How can a small helical protein hold on to a surface rich in methionine and leucine, with a few polar groups among them? Nonpolar side chains offer little to hydrogen-bond with, while polar groups are costly to bury without a partner. The target is a gene transfer agent family protein from Pseudomonadota, and the binder is an 80-residue minibinder.

Target sequence: MTRDASIDLDFADGTYRFCLRYGELMELQEKTDAGPVWVLNRLMLPTAENRGWRVEDIVHVLRLGLIGGGMKPSDALRLVRTYVEARPPMECLLHAQAVLSAALMGAPDEAQKKSAAEPGSQPASEASGASVKPSAQVPQ

Starting binder: DDEEDDEFIDELLEEFGFTDPSLKKLLKLVLKIFLKGFKNFFKNDGKSDKETKKQIKKDYKANLEFFSEQFKIDKKAKKQ

This is the structural model for those sequences.
Amino acid sequence: MTRDASIDLDFADGTYRFCLRYGELMELQEKTDAGPVWVLNRLMLPTAENRGWRVEDIVHVLRLGLIGGGMKPSDALRLVRTYVEARPPMECLLHAQAVLSAALMGAPDEAQKKSAAEPGSQPASEASGASVKPSAQVPQ
Amino acid sequence: DDEEDDEFIDELLEEFGFTDPSLKKLLKLVLKIFLKGFKNFFKNDGKSDKETKKQIKKDYKANLEFFSEQFKIDKKAKKQ
Repeated sequence: MTRDASIDLDFADGTYRFCLRYGELMELQEKTDAGPVWVLNRLMLPTAENRGWRVEDIVHVLRLGLIGGGMKPSDALRLVRTYVEARPPMECLLHAQAVLSAALMGAPDEAQKKSAAEPGSQPASEASGASVKPSAQVPQ
Repeated sequence: DDEEDDEFIDELLEEFGFTDPSLKKLLKLVLKIFLKGFKNFFKNDGKSDKETKKQIKKDYKANLEFFSEQFKIDKKAKKQ
């Protein structure tokens, strides 16, 4: 039902919107010391390689997801402390899987045309980036 | 398409015996996300929807077994 990677989940004491956008994913990567795909992998599948999720994986995915979904950082922290850190972490393991997988794989059910390119990258004081780096040879 | 996916997910969750409504709701959401994502990913590999569903079941089976065991323990203690 959401347009982007946003999903609404019953969590804690209500229903909350989660969305890990690029900035939140970068911070998640730093806080968990792992790429988001690896974090999702260990959240989903305890294997010999990853030995399973860490408690902070759940905490950070949910906290940053709330922030990306619009919640103030201090409120997100408080909510997570109250309802995740104070309770068995496994109660929110699936919430974390849903939030991170939606961010990486796309939210379901959206018949949106391709105008996801937001005009909103405001700080683009030179958005065009016309003349230069695009021709940098990324391919190799 | 969506209806077949929901049936697949419902049948999968029934196979593992999930009865707790909030757990089932979350598992369905996660499985829907994975199914949609893997369909898009595997579409470029020519993999059919059935093969994609098999792959998800295979890859997520350990997670489903883990949660099923946790709920069986709680259910046993409670059903006494």

All structures and effects on binding here are computed estimates, plausible but never measured. Each mutant is built on and compared with the working design, the best one so far. Swaps are always in the binder, and target residues are labelled as such.

## Mutant 1: position 30

Q: Val30, in the binder's second helix, rests against target Gln97 and Ala98. What does p.Val30Ile do?

A: The mutant scores about level and is not kept. Ile30 reaches target Leu94 and retains Ala98, but gives up Gln97, while binder Leu23 and Ile33 lose contacts. Gains and losses may cancel.

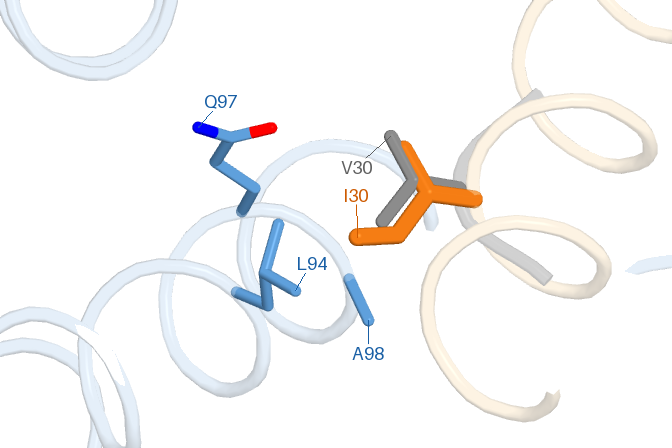
The p.Val30Ile swap, with the old side chain gray, the new one orange, and target Leu94, Gln97 and Ala98 blue. Here and below, any dashes link polar atoms that lie close in one sampled model; only those that persist from model to model count as bonds in the text.

## Mutant 2: positions 41, 63 and 67

Q: Phe41 has no lasting target contact. In the third helix, Asn63 touches target Met44 and hydrogen-bonds to Gln97, while Phe67 meets target Leu93 and Leu94. What follows from p.Phe41Ala, p.Asn63Tyr and p.Phe67Trp?

A: The modelled interaction gets stronger, and this becomes the working design. Tyr63 keeps its predecessor's contacts and also lies against target Gln97, although binder Tyr60 loses its hydrogen bond there. Trp67 adds target Met90, and Ala41 stays uninvolved. Larger rings probably cover more surface, but no single swap can be credited.

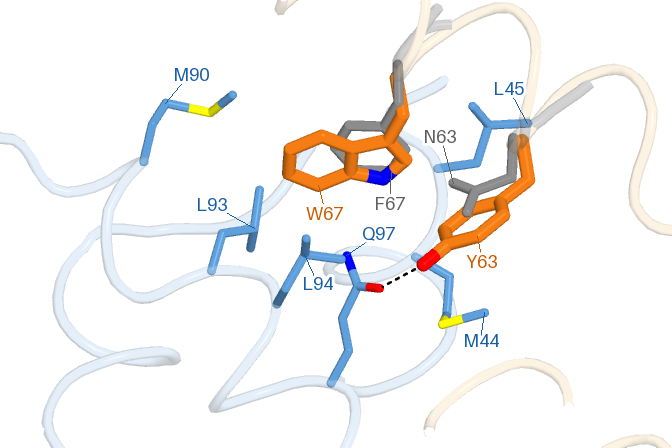
The p.Phe67Trp and p.Asn63Tyr swaps near target Met44, Met90, Leu93 and Gln97, with the old binder laid onto the new pose.

## Mutant 3: positions 26 and 37

Q: In the second helix, Leu26 lies against target Leu94 and His95, and Gly37 has no stable contact. How do p.Leu26Ala and p.Gly37Ala fare?

A: The pair is expected to reduce affinity and is dropped. The binder shifts, Ala26 retains only target Leu94, and Ala37 grazes target Met105. Shortening the leucine plausibly leaves a gap, though either swap could contribute.

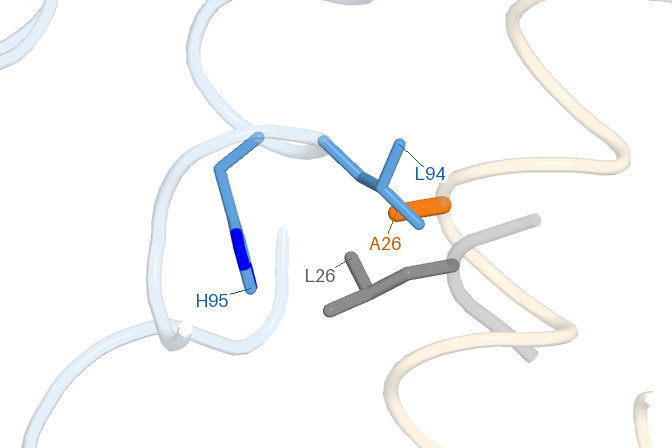
The p.Leu26Ala swap beside target Leu94 and His95.

## Mutant 4: position 26

Q: Can p.Leu26Gln preserve the leucine's contacts with target Leu94 and His95?

A: It is predicted to be severely damaging, so Leu26 stays. No reliable binding arrangement emerges, leaving new contacts unknown. Glutamine is similar in size, but its polar amide probably suits this snug nonpolar contact poorly.

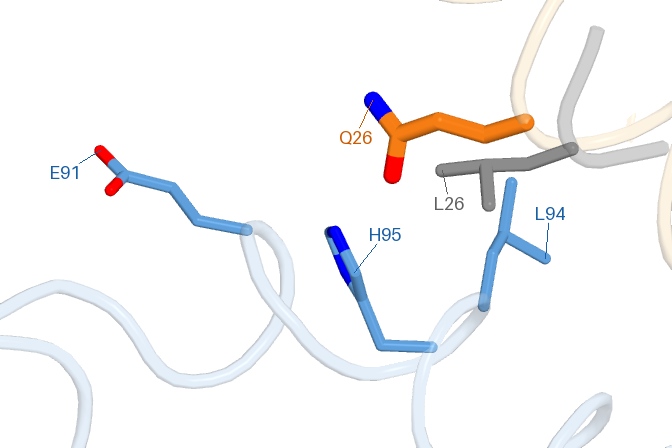
The p.Leu26Gln swap beside target Glu91, Leu94 and His95.

## Mutant 5: position 2

Q: Asp2, in the first helix, sits near the like charge of target Glu110. Does p.Asp2Glu matter?

A: It is predicted to be tolerated without benefit, and Asp2 remains. The binder shifts and Glu2 finds no lasting partner, suggesting that this pairing of charges matters little.

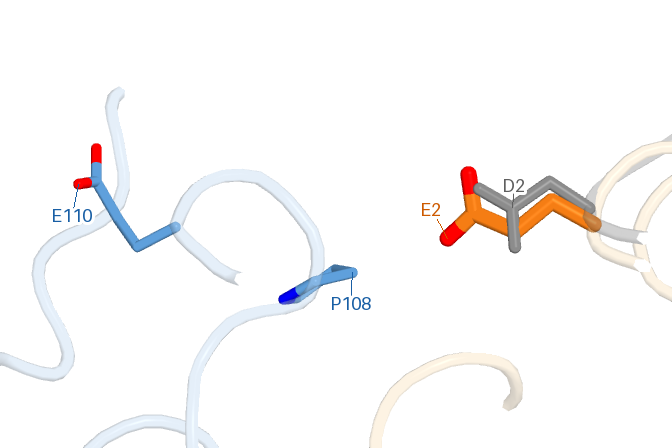
The p.Asp2Glu swap with target Pro108 and Glu110.

## Mutant 6: position 63

Q: Tyr63 contacts target Met44 and Gln97, hydrogen-bonding to the latter. What happens with p.Tyr63Phe?

A: The mutant scores below the working design and is set aside. In a shifted pose, the ring still meets both target residues, but the hydrogen bond is gone. The hydroxyl therefore seems useful.

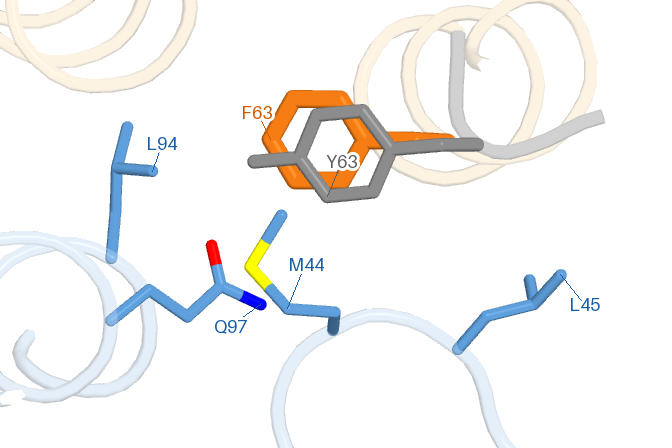
The p.Tyr63Phe swap among target Met44, Leu45, Leu94 and Gln97.

## Mutant 7: position 34

Q: Phe34, in the second helix, touches target Met44, Ser101 and Met105. What is the effect of p.Phe34Ile?

A: This swap is expected to enhance affinity and is carried forward. Ile34 keeps both methionines but leaves target Ser101, and binder Val30 loses target Met44 as the pose moves. The contacts do not explain the gain; perhaps a smaller side chain lets the helix settle better.

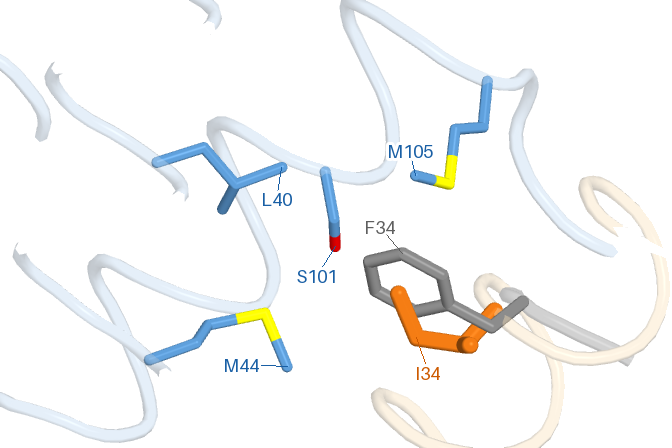
The p.Phe34Ile swap among target Leu40, Met44, Ser101 and Met105.

## Mutant 8: positions 29, 36 and 60

Q: Leu29 meets target Ala98 and Pro108, Lys36 brushes target Asp109, and Tyr60 leans on target Met44. What comes of p.Leu29Ile, p.Lys36His and p.Tyr60Leu?

A: The modelled interaction gets weaker, and none is kept. The binder moves, Ile29 only skims target Ile7, Leu9 and Ala98, and His36 and Leu60 make no lasting contact. Looser packing is a likely cause, but the swaps cannot be separated.

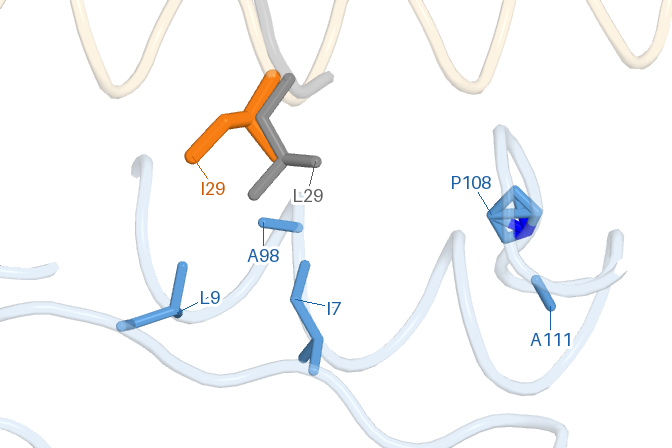
The p.Leu29Ile swap with target Ile7, Leu9, Ala98 and Pro108.

## Mutant 9: positions 26 and 66

Q: Leu26 touches target Leu94 and His95, while Phe66, in the third helix, touches target Met90. How do p.Leu26Glu and p.Phe66Val compare?

A: They score far below the working design and are discarded. The complex cannot be modelled with confidence. A charge at 26 may be unwelcome, as glutamine's amide seemed to be, but losing the ring at 66 could also hurt.

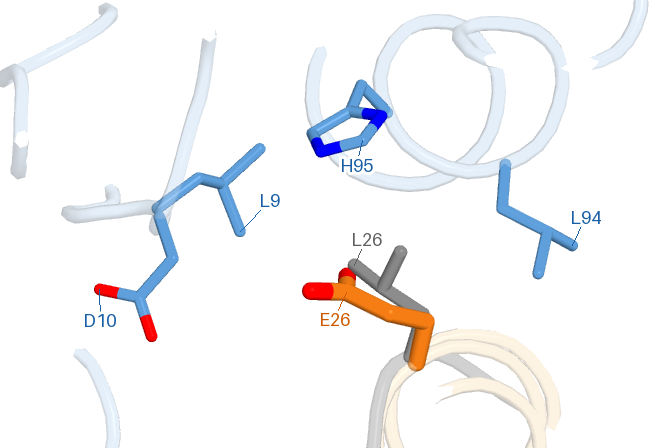
The p.Leu26Glu swap near target Leu9, Asp10, Leu94 and His95.

## Mutant 10: positions 26 and 63

Q: What if p.Leu26Ile, at the contact with target Leu94 and His95, accompanies p.Tyr63Phe, at the contact with target Met44 and Gln97?

A: Predicted affinity falls sharply, and both are rejected. No dependable pose is found. Phe63 alone cost less in an earlier design, hinting that leucine's shape matters at 26 as well as its nonpolar character: isoleucine branches closer to the backbone.

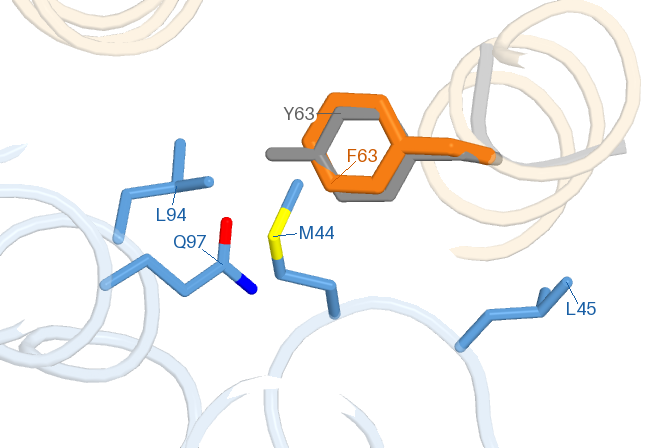
The p.Tyr63Phe swap with target Met44, Leu45, Leu94 and Gln97.

## Mutant 11: positions 59 and 76

Q: Asp59, in the third helix, just grazes target Leu45, and Lys76, in a loop, has no stable contact. What do p.Asp59Tyr and p.Lys76Asp bring?

A: Together they are predicted to be advantageous, and both join the working design. Tyr59 lies against target Met44 and Leu45, while Asp76 remains uninvolved. As the binder shifts, Phe66 moves from target Met90 to Leu45 and Pro46. Trp67 gains a hydrogen bond to the backbone of target Met44 but leaves Leu94, and Tyr60 leaves target Met44. A ring plausibly suits this nonpolar patch better than a carboxylate, though its effect is not isolated.

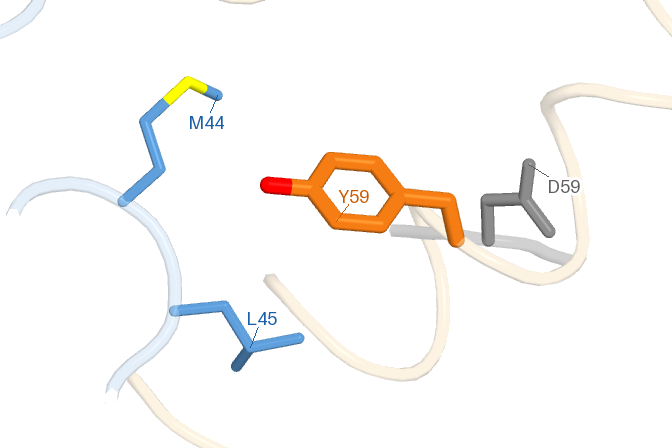
The p.Asp59Tyr swap beside target Met44 and Leu45.

## Mutant 12: positions 59, 62 and 66

Q: Tyr59 covers target Met44 and Leu45, Ala62 brushes that leucine, and Phe66 meets target Leu45 and Pro46. What results from p.Tyr59Arg, p.Ala62Val and p.Phe66Leu?

A: The modelled interaction gets much weaker, so the working design stands. In the altered pose, Arg59 only skims target Leu45, Leu66 only skims target Pro46, and Val62 has no lasting contact. Trp67 also loses its hydrogen bond. Removing both rings probably loosens the hold on this target loop.

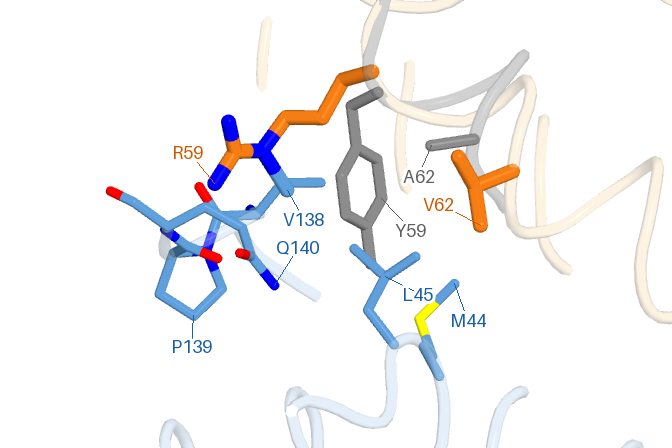
The p.Tyr59Arg and p.Ala62Val swaps with target Met44 and Leu45.

## Mutant 13: position 30

Q: Val30 touches target Gln97 and Ala98. What does p.Val30Ile do in the present working design?

A: This time it scores above, and it is kept. Ile30 adds target Leu94 while retaining both earlier partners, with no losses elsewhere. The intervening swaps may have repositioned the helix so that the extra carbon fits.

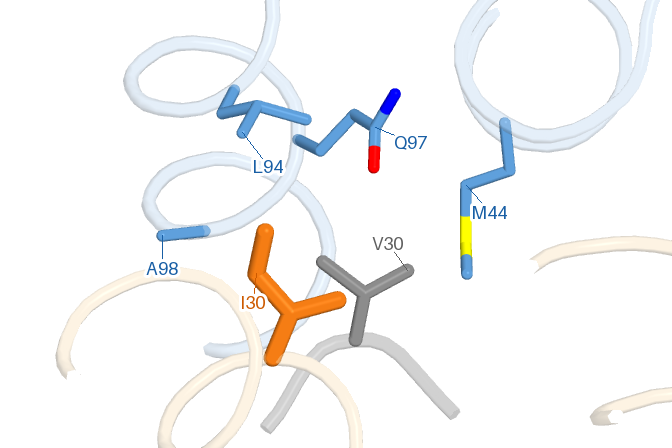
The p.Val30Ile swap among target Met44, Leu94, Gln97 and Ala98.

## Mutant 14: positions 66 and 74

Q: Phe66 rests on target Leu45 and Pro46, while Asp74, in a loop, has no lasting contact. How do p.Phe66Glu and p.Asp74Gln fare?

A: They are expected to reduce affinity and are left out. Glu66 retains only target Pro46, Gln74 finds no partner, and Ile30 loses target Gln97. A carboxylate is probably a poor substitute for a ring here, although it is not tested alone.

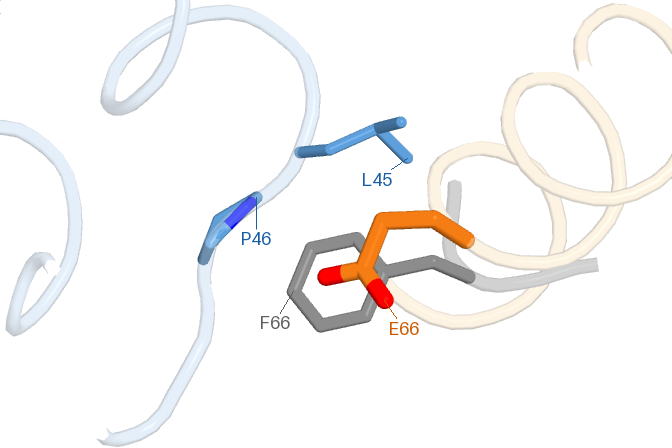
The p.Phe66Glu swap beside target Leu45 and Pro46.

## Mutant 15: positions 23, 36 and 66

Q: Leu23 grazes target Leu94, Lys36 now hydrogen-bonds to the backbone of target Ala107, and Phe66 meets target Leu45 and Pro46. What follows from p.Leu23Ile, p.Lys36Ala and p.Phe66Leu?

A: The combination is predicted to be highly damaging and is dropped. Ile23 and Leu66 keep their predecessors' partners, but Ala36 loses its contact. Ile33 leaves target Pro108, and Trp67 trades target Met44, hydrogen bond included, for Leu94. Losing both backbone hydrogen bonds may explain much of the decline.

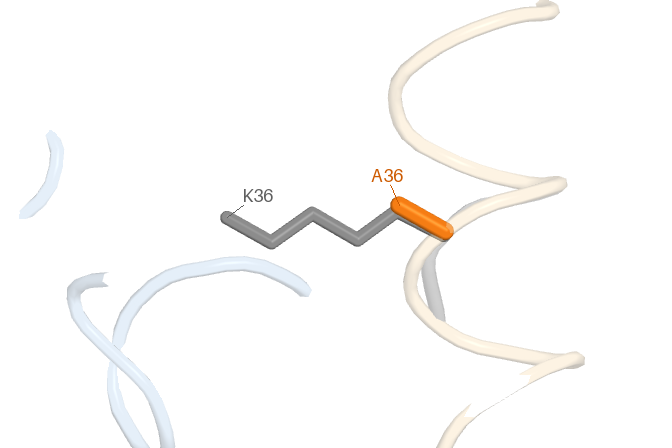
The p.Lys36Ala swap, with the old binder laid onto the new pose and no target residue close enough to draw.

## Mutant 16: position 63

Q: Can p.Tyr63Met stand in for the tyrosine that touches target Met44 and hydrogen-bonds to Gln97?

A: The mutant scores far below the working design, so Tyr63 stays. No trustworthy pose emerges. Phenylalanine lacks only the hydroxyl and cost less, whereas methionine also lacks the ring, suggesting that both features contribute.

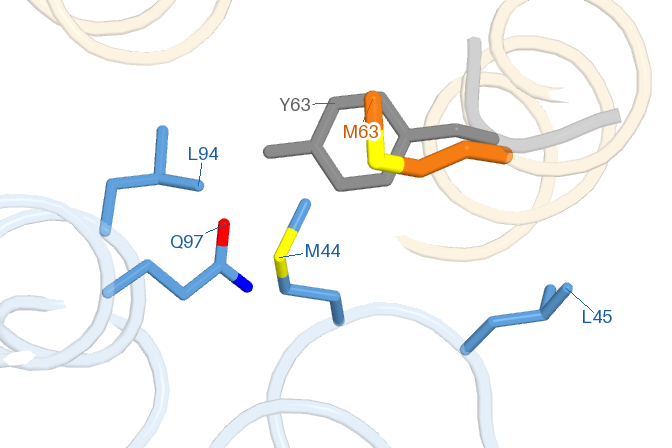
The p.Tyr63Met swap among target Met44, Leu45, Leu94 and Gln97.

## What the target wants

The best design is mutant 13, which has a confidently modelled interface and is predicted to bind far better than the start. It carries p.Val30Ile, p.Phe34Ile, p.Phe41Ala, p.Asp59Tyr, p.Asn63Tyr, p.Phe67Trp and p.Lys76Asp.

Final binder: DDEEDDEFIDELLEEFGFTDPSLKKLLKLILKIILKGFKNAFKNDGKSDKETKKQIKKYYKAYLEFWSEQFKIDKDAKKQ

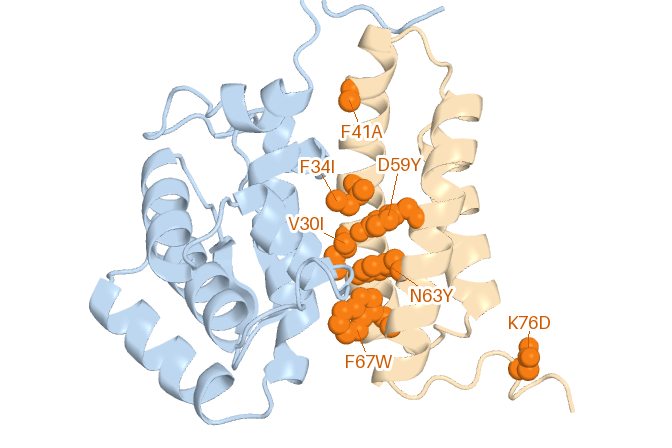
The final complex, with the target pale blue, the binder pale orange, and side chains that differ from the start as orange spheres.

On the binder's second helix, the predictions favor aliphatic side chains: Leu26 against target Leu94 and His95, Ile34 against target Met44 and Met105, and, once the other swaps are present, Ile30 against target Leu94, Gln97 and Ala98. Leu27, Leu29 and Ile33 extend this face, and Lys36 bonds to the backbone of target Ala107.

On the third helix, they favor aromatic rings. Tyr59 and Phe66 cover the target's Met44 to Pro46 stretch, Trp67 and Phe71 reach target Met90, and Tyr63 supplies both a ring and a hydrogen bond to target Gln97.

The predictions argue most directly against a polar residue at 26 and against losing the hydroxyl or ring at 63. Other replacements of Leu26, and replacements of Lys36, Tyr59 or Phe66, also look unfavorable, although that evidence comes only from combined swaps.